# Mutating a nanobody against an HTH arsR-type domain-containing protein

Target, an HTH arsR-type domain-containing protein: MSFANTFKALSHPVRREILDLLKMGKMSAGEIADQFELTGATISHHLSVLKQADLVVESREKNFIYYELNTSVLEDMMVWLADLKGSKKDENE

Starting nanobody binder, numbered sequentially along the chain: EVQLVESGGGLVQAGESLRLSCAASGSENRNYAMGWYRQPPGKQREGVAAIRLTGTTDYAESVKGRFAISKANAKNTVYLQMNSLRPEDTAVYYCKVRKGGVDYWGQGTQVTVSS

The predicted pose of the binder on its target:
């Protein structure tokens, strides 16, 4: 599995903090922008990078677009890092 | 619409402490981010401290280690603990909330630090 886009997306501190915000629940781009005092265009760029890396997913509720964490990608990275470290994978389901 | 009520300002001597409070009210009781700004005499308003929904805090370098921002979510209130105050901390302190791309400001509370 390639993590190139994932590592690129995680390299920027703003994108990491966006992911921290999304731990609290889904948020619209405007709600995220309010936290950073950044333009909507700047936040949309960061969200597109996160989406391209599959770290976030869009969902539509009525007339609003929300973003949520995609924890499957993070779990895959955790397994990959554990294997790289030389530890056995935690396969005890 | 968000309404902000600040309190806790006053006159103190250098080295003393003050605690500012800012209570936010509004129809949703949701705050995206809360912060403190200050306007020193004859200068432009500058950021002092901010706290986000995650609990993440940011401080201006000039106050780092001396000031602490915290939030009581149940009361929708943000606090600024100001320790080791200096004359250069003299300013009108403002509370701010950003919601829906709009900044809401308090009336300001005067903090004066005498040498």
């Amino acid at each position: 599995m390639s993590f190139a886009n994932t590592f690129k997306a995680l390299s920027h501190p703003v994108r990491r903090e966006i992911l921290d915000l999304l731990k609290m629940g889904k948020m619209s781009a405007g709600e995220i922008a309010d936290q950073f005092e950044l333009t909507g265009a700047t936040i949309s760029h960061h969200l597109s990078v996160l989406k391209q890396a599959d770290l976030v997913v869009e969902s539509r509720e009525k007339n609003f677009i929300y973003y949520e964490l995609n924890t499957s990608v993070l779990e895959d990275m955790m397994v990959w890092l554990a294997d790289l470290k030389g530890s056995k994978k935690d396969e005890n389901e | 619409e968000v309404q902000l009520v600040e309190s806790g300002g006053g006159l103190v001597q250098a080295g003393e402490s003050l605690r500012l409070s800012c209570a936010a009210s509004g129809s949703e009781n949701r705050n995206y981010a809360m912060g403190w700004y200050r306007q020193p005499p004859g200068k432009q308003r500058e950021g002092v401290a901010a706290i986000r929904l995650t609990g993440t805090t940011d401080y201006a370098e000039s106050v780092k280690g001396r000031f602490a921002i915290s939030k009581a979510n149940a009361k929708n209130t943000v606090y600024l603990q100001m320790n080791s105050l200096r004359p250069e901390d003299t300013a009108v302190y403002y509370c701010k909330v950003r919601k829906g791309g709009v900044d809401y400001w308090g009336q300001g509370t005067q903090v004066t630090v005498s040498s």

Every structure and every effect on binding described here is a computational prediction, not a measurement.

1. Predicted binding verdict for N31I/L53I/G100N: worsened. These mutations alter all three binding loops, CDR1, CDR2 and CDR3. Neither the starting design nor the variant has a reliable placement on the target, so contacts cannot explain the decline. The starting design remains the current lead.

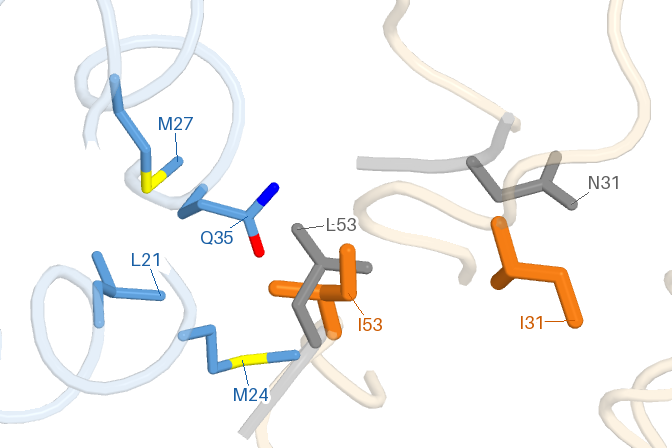
Binder mutations L53I and N31I near target Leu21, Met24, Met27 and Gln35, with old side chains gray, new ones orange and target residues blue. Here and below, any dashes link polar atoms that lie close in one sampled model; some don't hold up in repeat predictions, and the text doesn't count them.

2. Our model estimates that R98D diminishes binding. The mutation turns a positive charge in CDR3 negative. With no dependable pose before or after, no particular contact can be blamed, and binder Arg98 stays.

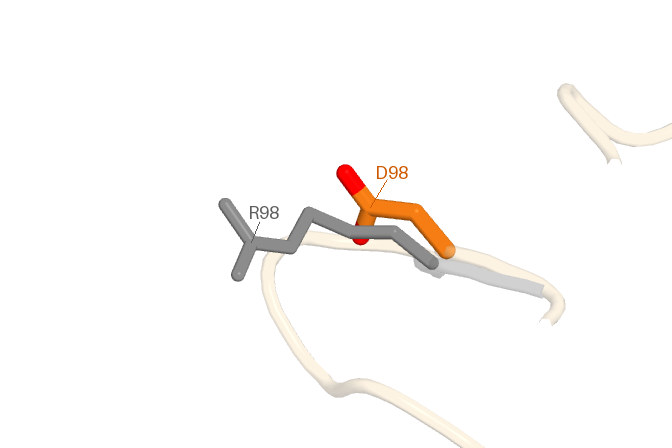
R98D, with the old binder laid onto the new pose and no target residue close enough to draw.

3. With Y32W, predicted binding stays about where it was. A larger aromatic ring in CDR1 leaves the binder's placement unresolved, and the current lead keeps Tyr32.

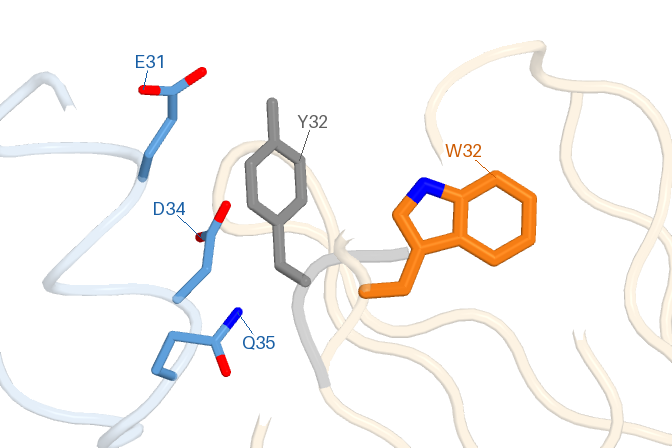
Y32W beside target Glu31, Asp34 and Gln35.

4. Next is L53I/K96Y/G100N, predicted to be tighter than the current lead, which it replaces. A defined pose now emerges. In CDR2, Ile53 rests against target Leu21, Met24 and Gln35, a largely hydrophobic patch suited to a branched aliphatic side chain, and its backbone hydrogen-bonds to Gln35. In CDR3, Tyr96 lies against target Glu37, and the Asn100 backbone hydrogen-bonds to target Asp34. Variant 1 shared L53I/G100N, so adding K96Y, keeping binder Asn31, or both seem to matter.

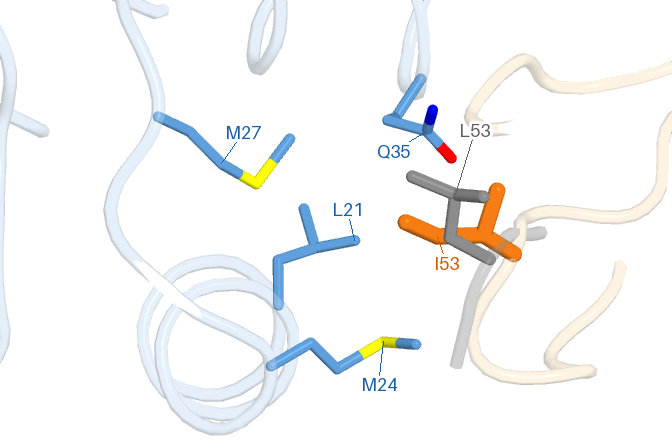
L53I among target Leu21, Met24, Met27 and Gln35.

5. R98T is expected to make the binder much looser than the current lead. Binder Arg98 lies along target Asp34 and Glu37 and forms salt bridges with both. Threonine is short and neutral, probably unable to serve this acidic pair, and the pose becomes uncertain. Arg98 is retained.

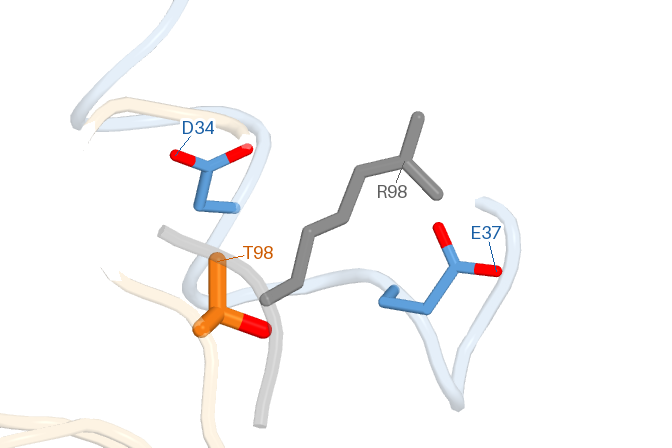
R98T near target Asp34 and Glu37, with the variant laid onto the earlier design's pose.

6. Modelled engagement of the target by the N29S/N31I/Y96K variant wanes. In the current lead's CDR1, Asn29 has no consistent target contact and Asn31 only grazes target Gln35, while Tyr96 in CDR3 leans on target Glu37. The variant has no trustworthy placement and is dropped. Losing the tyrosine ring is a plausible cause, but the mutations cannot be separated here.

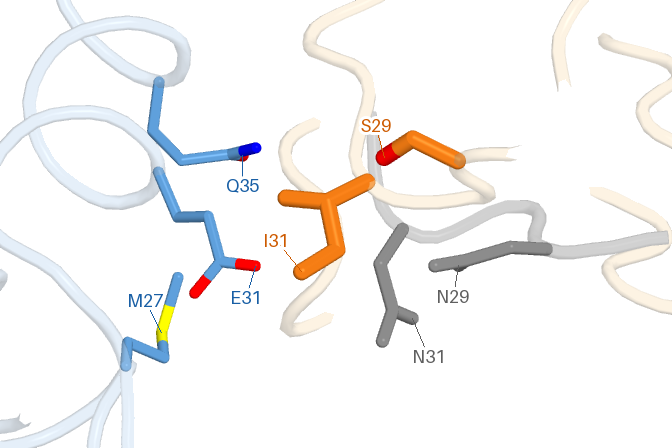
N31I and N29S, shown with target Met27, Glu31 and Gln35.

7. Predicted binding verdict for R52L: greatly worsened. Arg52 in CDR2 contacts target Glu17, Gln35 and Phe36, forming a salt bridge with Glu17 and a hydrogen bond to the Gln35 backbone. A leucine side chain can make neither polar interaction, which may be why the pose is lost. The current lead stands.

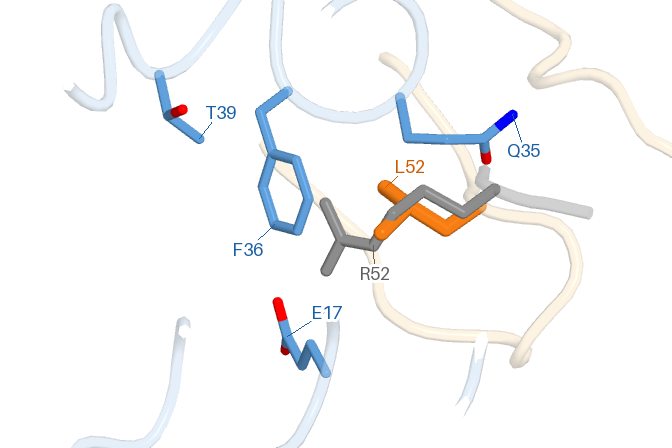
R52L beside target Glu17, Gln35, Phe36 and Thr39.

8. Our model estimates that G101L sharply diminishes binding. Gly101 in CDR3 hydrogen-bonds through its backbone to target Asp34, whereas the leucine variant cannot be placed with confidence. Glycine takes little room and allows unusual backbone angles, so leucine may crowd or reshape the loop. Gly101 stays.

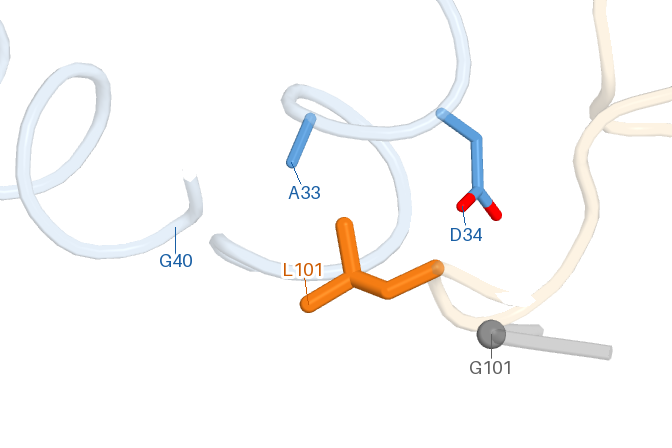
G101L next to target Ala33, Asp34 and Gly40.

9. With R98K, predicted binding goes up, and this variant becomes the current lead. Like arginine, binder Lys98 lies against target Asp34 and Glu37, but it forms a salt bridge only with Glu37. Elsewhere, the binder's framework Tyr37 gains contact with target Glu37, while binder Asp58 loses touch with target Thr39. The slimmer lysine may let its neighbors settle better, though the contacts alone do not clearly explain the gain.

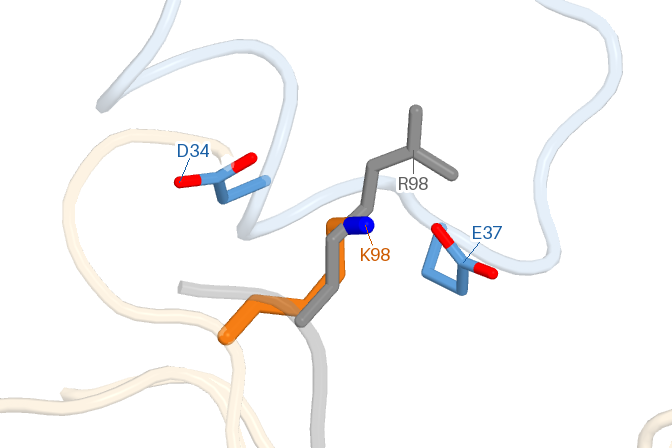
R98K with target Asp34 and Glu37.

10. Next is R52Y/K98Y/K99R, predicted to be far looser than the current lead. The variant gives up binder Arg52, which hydrogen-bonds to the target's Gln35 backbone, and binder Lys98, which pairs with target Glu37. Binder Lys99 only brushes target Asp34. No reliable pose remains, plausibly because two well-placed cations become neutral rings, although no mutation is isolated. None is kept.

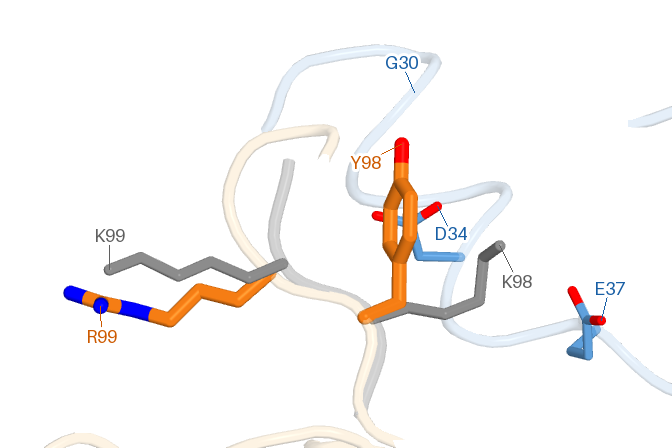
K98Y and K99R near target Gly30, Asp34 and Glu37, with the variant laid onto the earlier design's pose.

11. K99H is expected to make the binder tighter than the current lead, and it is carried forward. Where lysine made only glancing contact with target Asp34, His99 in CDR3 rests against target Glu31 and hydrogen-bonds to it, while its backbone bonds to Asp34. The compact polar ring seems to fit here better than a long flexible chain. CDR1 also joins in: binder Arg30 hydrogen-bonds to the target's Met24 backbone, and binder Asn31 touches target Met27 and hydrogen-bonds to target Glu31.

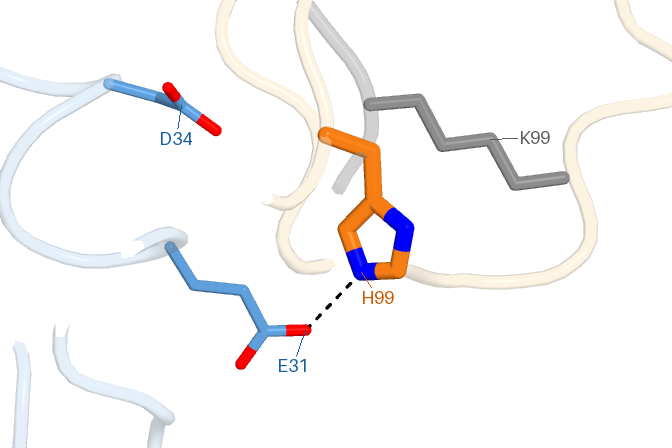
K99H beside target Glu31 and Asp34.

12. Modelled engagement of the target by the Y96R variant wanes steeply. Binder Tyr96 lies against target Glu37, so a positive charge might look attractive, yet arginine leaves no dependable pose. The designs with Lys96 also lacked one. This suggests that the position favors ring packing over another cation, and Tyr96 stays.

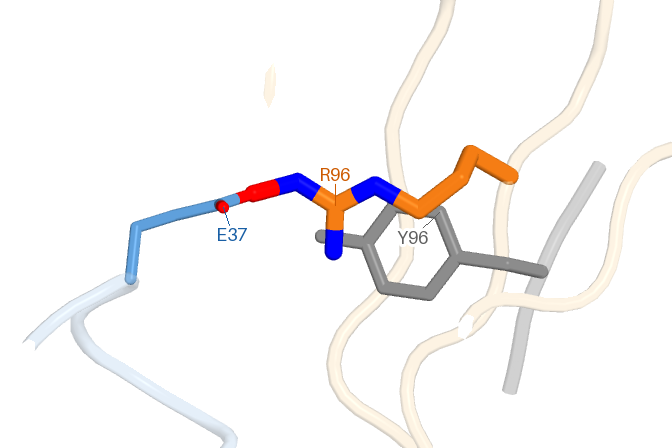
Y96R next to target Glu37.

13. Predicted binding verdict for A33F: greatly worsened. Ala33 in CDR1 nestles against target Asp34 and Gln35. A space that suits a methyl group probably cannot hold a phenyl ring, and the binder's placement becomes uncertain. The current lead keeps alanine.

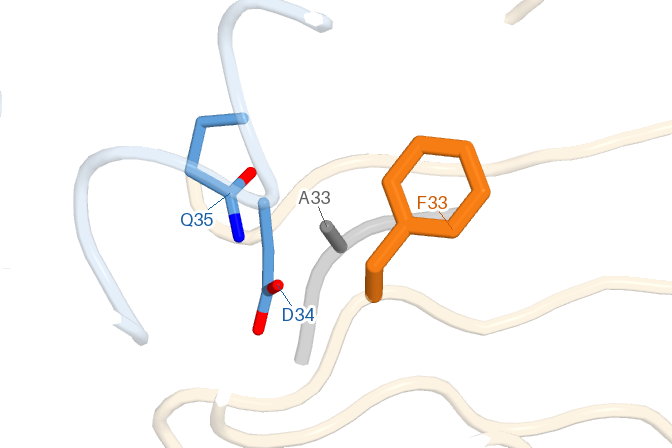
A33F with target Asp34 and Gln35.

14. Our model estimates that A33N/I53Q/N100W severely diminishes binding. Binder Ala33 sits close against the target, and Ile53 covers target Leu21, Met24, Met27 and Gln35. Binder Asn100 touches target Phe64 and hydrogen-bonds to Ser28, the Glu31 backbone and Asp34. The variant has no credible pose and is set aside. Crowding at binder position 33, polarity at 53 or lost hydrogen bonds at 100 could each contribute.

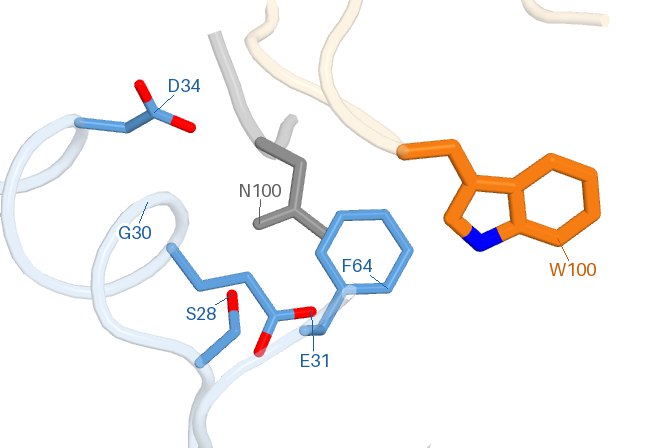
N100W near target Ser28, Gly30, Glu31, Asp34 and Phe64, with the variant laid onto the earlier design's pose.

15. With R52M, predicted binding goes down sharply. Binder Arg52 lies against target Gln35 and Phe36 and hydrogen-bonds to the Gln35 backbone. Methionine keeps a long flexible chain but lacks the guanidinium group, and the pose dissolves. Together with R52L, this suggests that hydrophobic contact is not enough here. Arg52 remains.

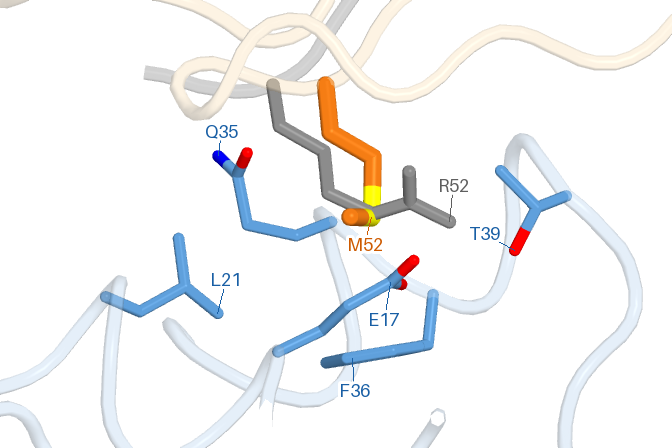
R52M among target Glu17, Leu21, Gln35, Phe36 and Thr39.

16. Next is K98R, predicted to be looser than the current lead. Binder Arg98 keeps lysine's contacts with target Asp34 and Glu37, including the Glu37 salt bridge. Binder Arg52 gains a salt bridge with target Glu17, but binder Tyr96 loses its contact with Glu37. The bulkier arginine may disturb the packing around that glutamate. In agreement with variant 9, lysine is preferred and retained.

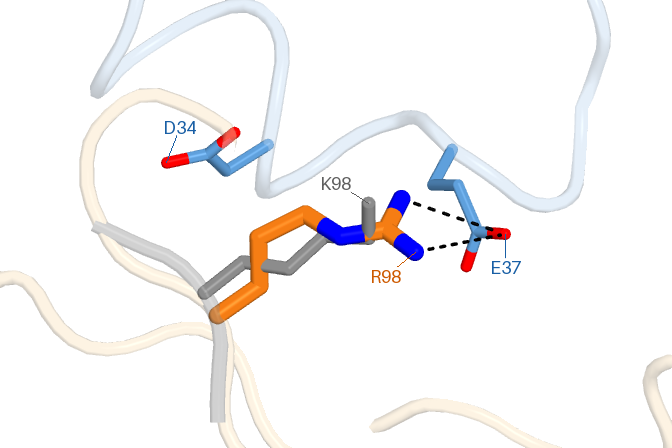
K98R beside target Asp34 and Glu37.

The best design overall is variant 11, which carries L53I/K96Y/R98K/K99H/G100N. It is predicted to bind far better than the starting design, with a modelled interface of moderate confidence.

Final sequence: EVQLVESGGGLVQAGESLRLSCAASGSENRNYAMGWYRQPPGKQREGVAAIRITGTTDYAESVKGRFAISKANAKNTVYLQMNSLRPEDTAVYYCYVKHNGVDYWGQGTQVTVSS

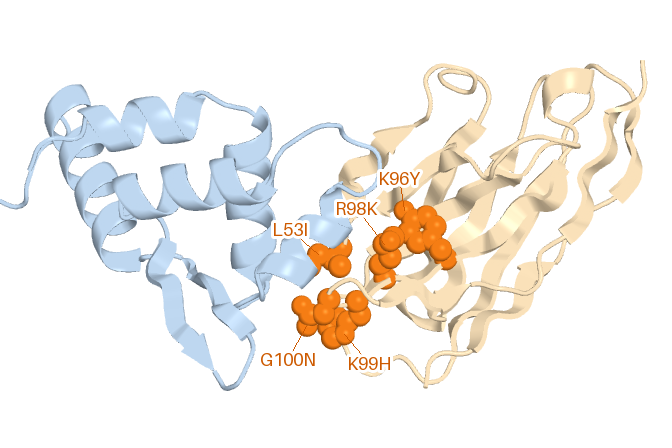
The whole final complex, with the target pale blue, the binder pale orange and side chains that differ from the start as orange spheres.

The predictions favor a binder that meets the target's acidic stretch of Glu31, Asp34 and Glu37 with well-fitted polar groups. In CDR3, that means lysine at 98 for the Glu37 salt bridge, tyrosine at 96 alongside it, and histidine at 99 for Glu31. The backbones of binder His99, Asn100 and Gly101 all hydrogen-bond to target Asp34. In CDR2, the model favors arginine at 52 to reach the target's Gln35 backbone. Binder Ile53 covers the patch of target Leu21, Met24 and Met27, although neither Ile53 nor Asn100 was tested alone.

The predictions disfavor bulk at binder positions 33 and 101, hydrophobic replacements for Arg52, a neutral or acidic residue at 98, and a cation at 96. Even against this acidic surface, shape and hydrogen bonding appear to matter as much as positive charge.